Researcher: The target is a PepSY domain-containing protein from Elstera: MLRFASAALALTLIAGGASAATLCKPAATPVSEDSVREMLTGKGYKDLKFGKDDGCMEAKGHNAAGKRVEIYIDPANGQIVKVKGE

The starting binder is a nanobody: EVQLVESGGGLVQAGGFLRLSCELRGSTLSTSSMAWFRQAPGKEREFVAGMLGDLGRAEFVKGRFTISRDNAKSTVYLQMSSLKPEDTAIYFCARTKDGEFSVRPEDVAYWGRGTQVTVSS

Numbering each chain sequentially, where do they meet?

Modeller: The site spans the target's Gln79 to Gly85, mostly a strand, along with Leu23 and patches around Tyr45 and Asn63. The binder's CDR3 pairs with that strand, while CDR2 lies near target Lys43. All structures and binding outcomes here are computed predictions, with no assay behind them.

Researcher: The first round is G56Q/V103L/R104Y. In CDR2, Gly56 grazes target Lys43. In CDR3, Val103 pairs with target Val81, while Arg104 contacts target Ala21 and Leu23 and forms a salt bridge with target Asp54. What happens?

Modeller: Predicted binding is essentially unchanged, so the starting design remains the current lead. In a shifted pose, Gln56 rests against target Lys43, Leu103 keeps the pairing, and Tyr104 meets target Leu23 and Val81. The added packing may offset the lost salt bridge.

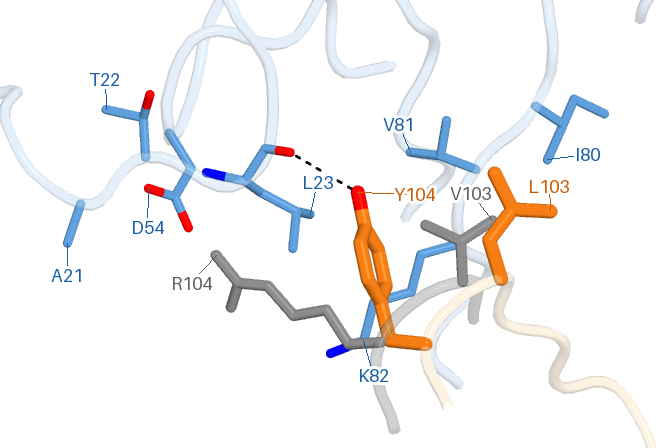
R104Y and V103L, with old side chains gray, new ones orange, and target residues including Leu23, Asp54 and Val81 blue. Dashes in these pictures mark polar contacts in a single prediction; the text follows the consensus of the predictions, so the two can differ.

Researcher: What about L52F/G56D/S102P? CDR2's Leu52 lightly touches target Tyr45, Ile80 and Val83, Gly56 grazes target Lys43, and CDR3's Ser102 lies against target Lys82.

Modeller: Predicted binding is greatly reduced, and no reliable pose emerges. Proline may distort the pairing stretch of CDR3, but its effect cannot be separated from the others.

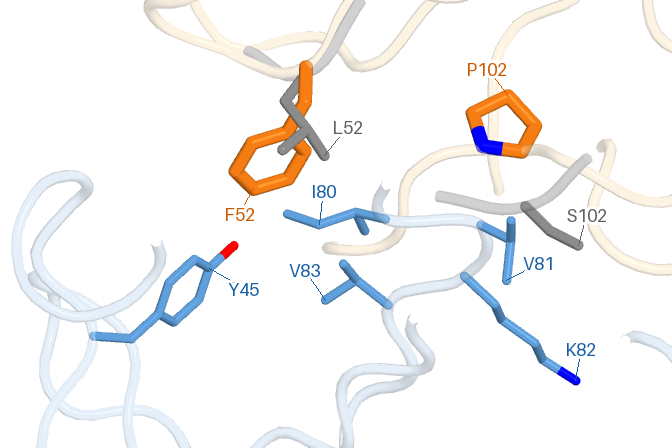
L52F and S102P beside target Tyr45, Ile80 and Lys82.

Researcher: And A58V? Ala58, in CDR2, only just reaches target Lys43.

Modeller: Predicted binding is improved, and this becomes the current lead. The pose shifts, with Val58 nestling against target Lys43, Tyr45 and Ile80, and the CDR2 backbone hydrogen bonding to target Asn63 and Tyr45. The larger nonpolar side chain probably fills this partly hydrophobic patch better.

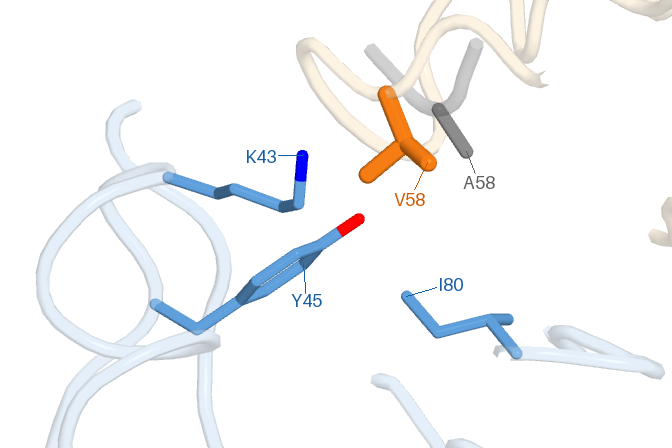
A58V among target Lys43, Tyr45 and Ile80.

Researcher: With Val58 carried forward, what does G56D do alone? Gly56 now brushes target Tyr45 and Asn63.

Modeller: Predicted affinity decreases. Asp56 hydrogen bonds to target Asn63, but binder Asp54 and Leu55 lose their backbone bonds to target Asn63 and Tyr45. The new bond seems to cost the loop a better arrangement.

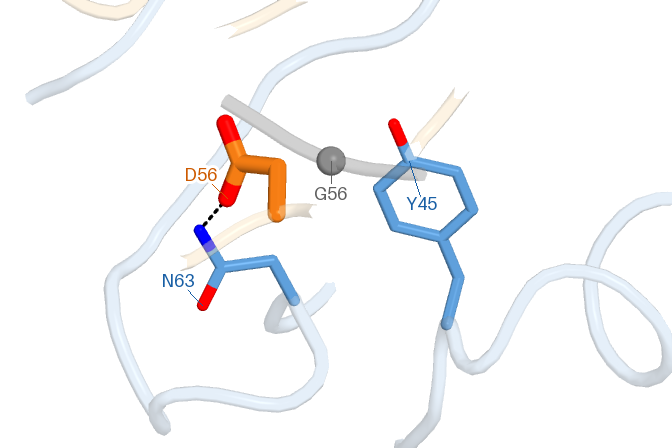
G56D near target Tyr45 and Asn63.

Researcher: How does F101T fare? Phe101, in CDR3, makes a backbone hydrogen bond with target Val83.

Modeller: It is predicted to be strongly deleterious, leaving the binder without a dependable placement. Threonine could make the same backbone bond, so the large ring may be what holds the loop in position.

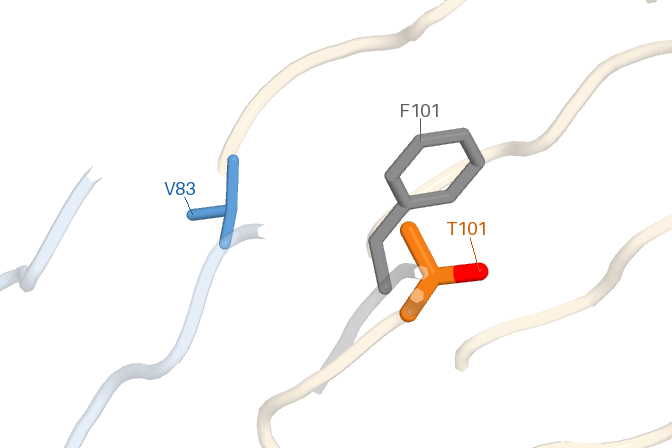
F101T beside target Val83.

Researcher: CDR3's Asp107 forms a salt bridge with target Lys82. What follows from D107Q?

Modeller: The variant is a much poorer predicted binder. Gln107 makes no lasting contact with the target, which suggests that the lysine needs a negative partner and a neutral amide cannot substitute.

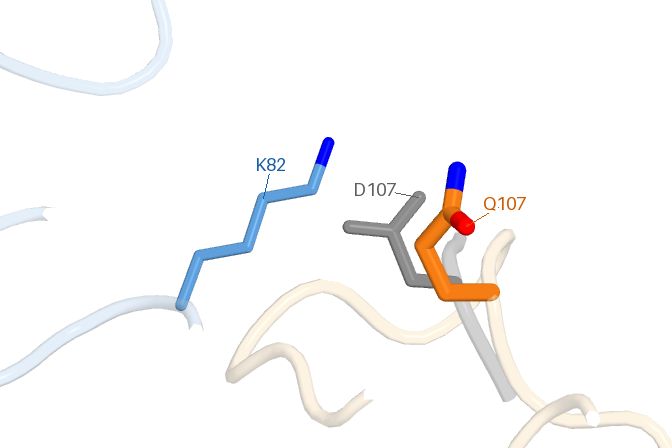
D107Q with target Lys82.

Researcher: Next is G56W/R57W/S102E. In CDR2, Gly56 skims target Tyr45 and Asn63, and Arg57 skims target Lys43 and Tyr45. Ser102 rests on target Lys82.

Modeller: Predicted affinity decreases sharply, and the pose becomes uncertain. Two tryptophans may crowd CDR2, or glutamate may fit poorly despite the nearby lysine.

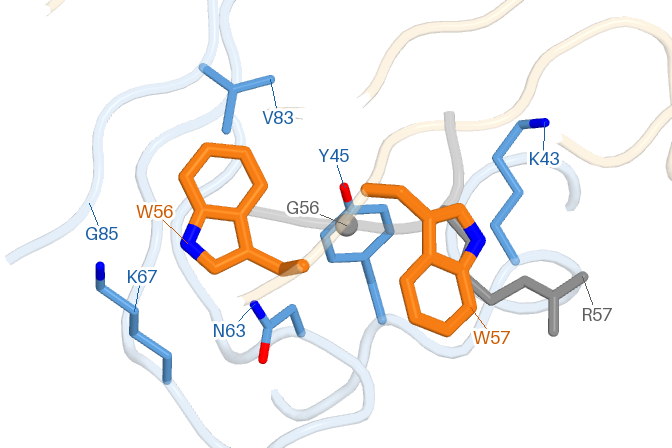
G56W and R57W near target Lys43, Tyr45 and Asn63.

Researcher: What of R57I/V103G/D107Q? Arg57 grazes target Lys43 and Tyr45, Val103 pairs and packs with target Val81, and Asp107 bridges to target Lys82.

Modeller: This is expected to reduce affinity greatly, and no convincing complex forms. D107Q is already damaging alone and may suffice as an explanation, though glycine could also loosen the strand pairing.

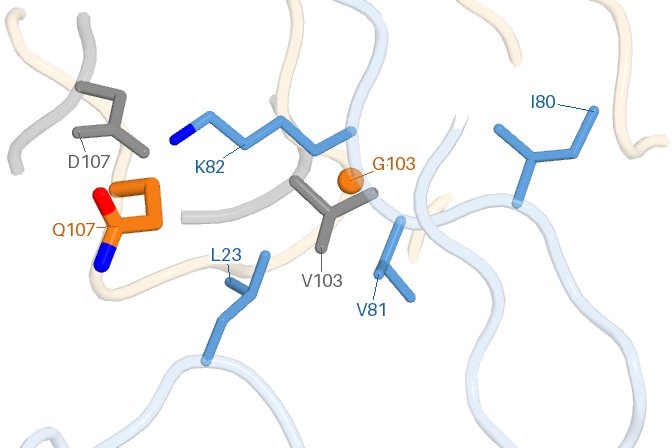
V103G and D107Q beside target Val81 and Lys82.

Researcher: And S102R, replacing the serine against target Lys82?

Modeller: Predicted binding is severely reduced, with no trustworthy pose. A long, positive side chain beside that lysine plausibly brings both crowding and repulsion.

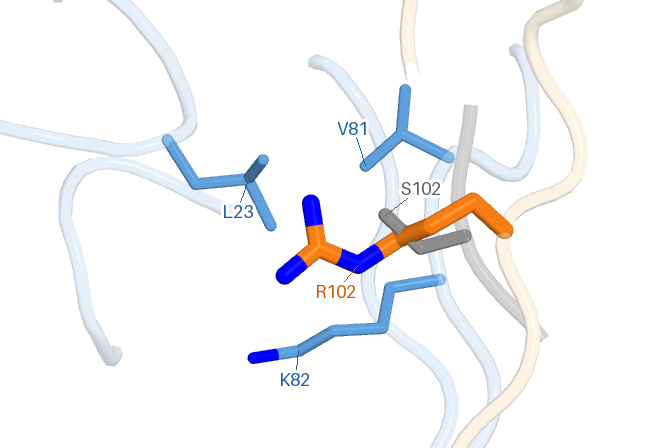
S102R near target Leu23, Val81 and Lys82.

Researcher: How about S102T, at the same contact with target Lys82?

Modeller: It is a poorer predicted binder. Thr102 only grazes target Val81, and binder Val58 loses its packing with target Ile80. Even an extra methyl group may disturb how the binder sits.

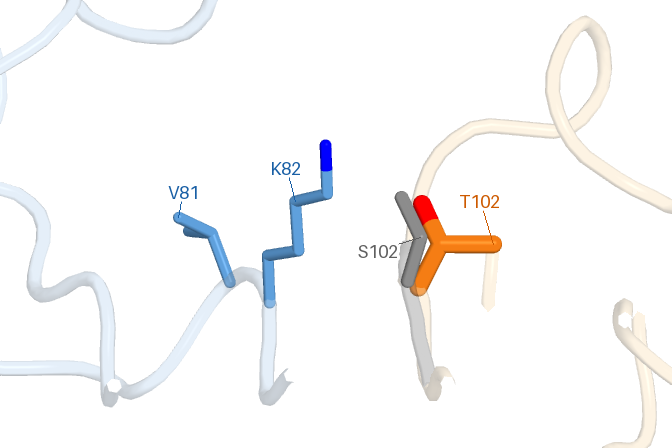
S102T beside target Val81 and Lys82.

Researcher: What does G56L do? Gly56 still has just a glancing contact with target Tyr45 and Asn63.

Modeller: Predicted affinity increases, making this the current lead. Leu56 packs against target Ile80 in a shifted pose. Binder Val58 now meets target Gln79, and the backbone of binder Leu55 bonds to target Lys43 instead of Tyr45. Hydrophobic packing probably repays the rearrangement in a way that aspartate's hydrogen bond does not.

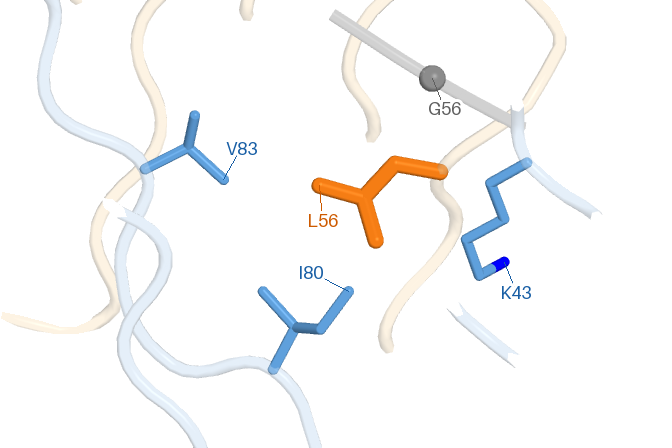
G56L among target Lys43, Ile80 and Val83.

Researcher: On top of Leu56 and Val58 comes L55Q/G99M/S102D. Leu55 has that bond to target Lys43, CDR3's Gly99 brushes target Val83, and Ser102 now skims target Val81 and Lys82.

Modeller: Together they are predicted to be deleterious. Gln55 touches target Asn63, Met99 pairs with the backbone of target Gly85, and Asp102 lies against target Lys82. However, binder Asp107 loses its salt bridge to that lysine, which may outweigh the gains.

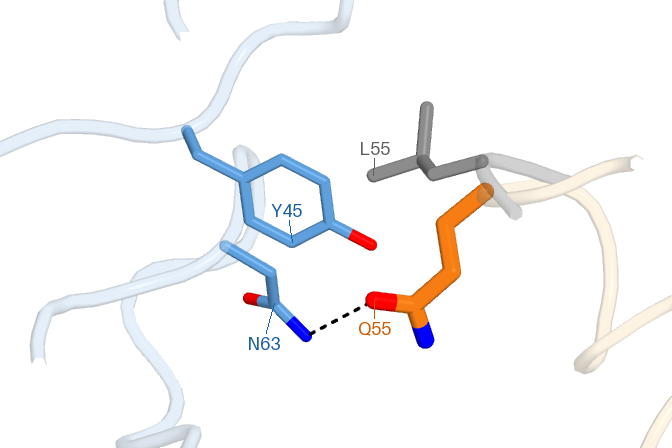
L55Q near target Tyr45 and Asn63.

Researcher: What about E100I? Glu100, in CDR3, lies along target Lys84 and hydrogen bonds to the backbone of target Gly85.

Modeller: Predicted affinity decreases steeply. Ile100 packs against target Lys82 instead, and binder Leu55 loses its bond to target Lys43. An acidic hydrogen bond acceptor likely suits this lysine-rich stretch better than a hydrocarbon does.

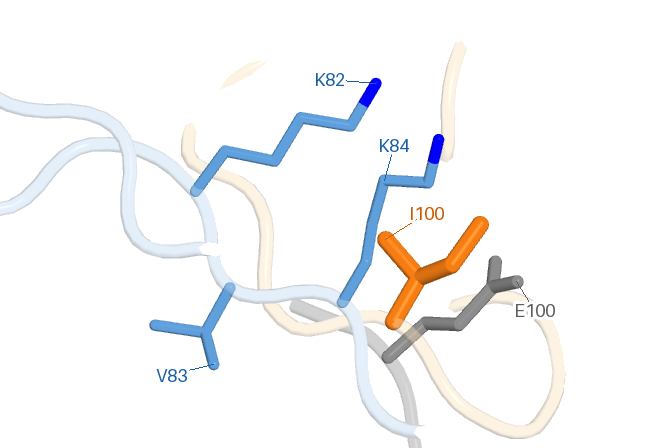
E100I beside target Lys82, Val83 and Lys84.

Researcher: Then V58A/T96Y/F101T? Val58 touches target Gln79, CDR3's Thr96 has no persistent target contact, and Phe101 packs with target Val81 and Val83 while pairing with the latter.

Modeller: This is a far poorer predicted binder, with no reliable placement. It undoes a helpful change and repeats a harmful one, so little can be inferred about Tyr96.

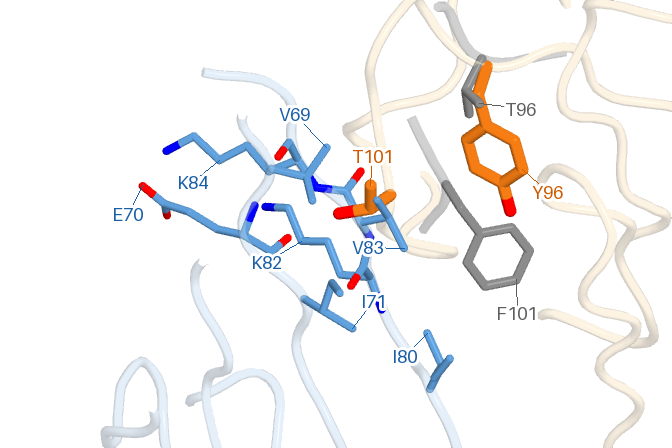
F101T and T96Y with target Ile80, Lys82 and Val83.

Researcher: How does L56P/G99S/R104I compare? Leu56 rests on target Ile80, Gly99 grazes target Val83, and Arg104 touches target Leu23 and bridges to target Asp54.

Modeller: Predicted binding is much reduced. The pose moves, Pro56 meets target Lys43, and Ser99 meets target Lys67. Ile104 still touches target Leu23 but cannot form a salt bridge. Losing the leucine's packing may contribute, though no change is isolated here.

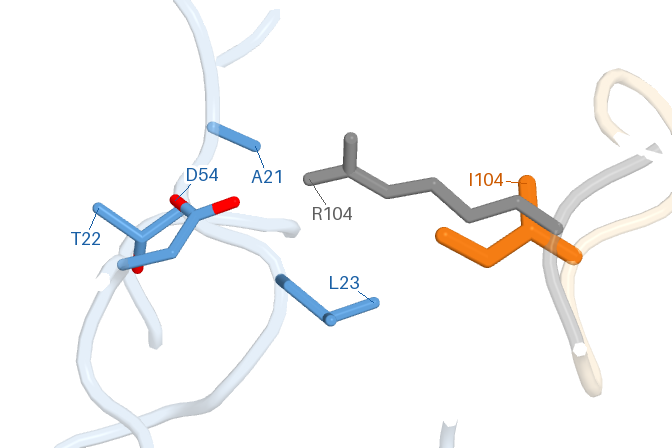
R104I near target Leu23 and Asp54.

Researcher: And F101L, where the ring lies over target Val81 and Val83?

Modeller: It is expected to reduce affinity. Leu101 keeps the backbone bond to target Val83 but loses the packing on both valines, and CDR2's contacts rearrange. Hydrophobicity alone seems insufficient without the ring's size and shape.

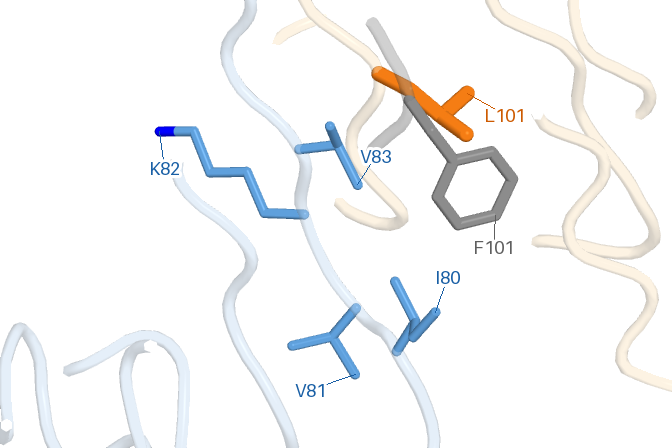
F101L beside target Val81 and Val83.

Researcher: L55Q/L56P/V58G lies entirely in CDR2, where the old residues contact target Lys43, Ile80 and Gln79, respectively. What is the result?

Modeller: A large decrease in predicted affinity. None of the new residues holds a steady contact with the target. Proline and glycine probably strip away nonpolar packing and alter the loop's shape.

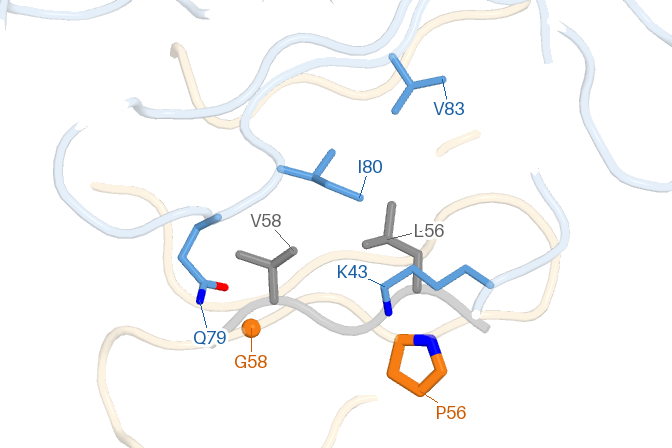
V58G and L56P near target Lys43, Gln79 and Ile80.

Researcher: What about L55Q/E100D/V103I? Leu55's backbone bonds to target Lys43, Glu100 contacts target Lys84 and Gly85, and Val103 pairs and packs with target Val81.

Modeller: The combination is expected to enhance affinity and becomes the current lead. Gln55 hydrogen bonds to the backbone of target Lys43, Gly44 and Ala64, and packs against target Tyr45, Asn63 and Ala64. Asp100 keeps the bond to target Gly85 and Ile103 keeps the contacts with target Val81, although binder Arg104 loses its salt bridge.

Glutamine's amide suits exposed backbone groups and may explain the gain. However, L55Q also appears in two poorer variants and never alone, so the credit belongs to the set.

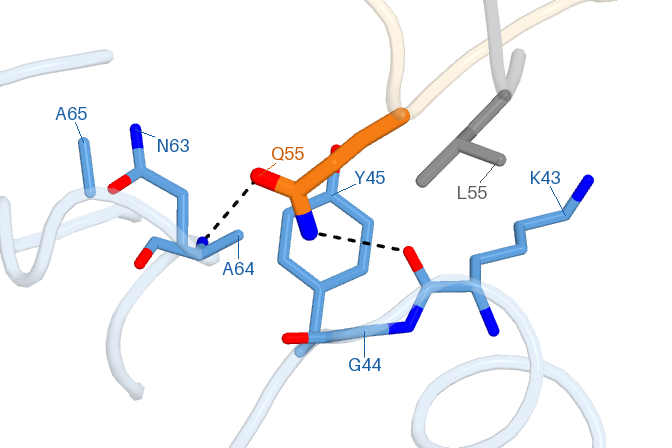
L55Q among target Lys43, Gly44, Tyr45, Asn63 and Ala64.

Researcher: Which design is best overall?

Modeller: The one carrying L55Q/G56L/A58V/E100D/V103I, a far better predicted binder than the start, with a confidently modelled interface: EVQLVESGGGLVQAGGFLRLSCELRGSTLSTSSMAWFRQAPGKEREFVAGMLGDQLRVEFVKGRFTISRDNAKSTVYLQMSSLKPEDTAIYFCARTKDGDFSIRPEDVAYWGRGTQVTVSS

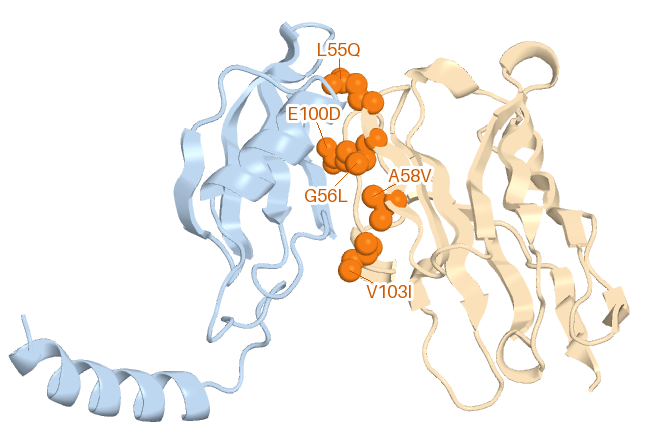
The whole final complex, with the target pale blue, the binder pale orange and side chains that differ from the start as orange spheres.

Researcher: What does this target want from a binder?

Modeller: The predictions favor a CDR3 whose backbone pairs with the target strand, joining binder Gly99, Phe101 and Ile103 to target Gly85, Val83 and Val81. They favor an aromatic ring at binder position 101, valine or isoleucine at 103, an acidic residue at 100, a small serine at 102, and Asp107 opposite target Lys82.

In CDR2, they favor nonpolar Leu56 against target Lys43 and Ile80 and, in this combination, Gln55 reaching the target backbone. Binder Val58 helps when introduced, although it is not among the final contacts.

They disfavor neutralizing binder Asp107, shrinking Phe101, enlarging Ser102, or placing isoleucine at 100 or aspartate at 56. Putting proline or glycine into the contacting loops also looks risky, though that evidence comes only from combined changes.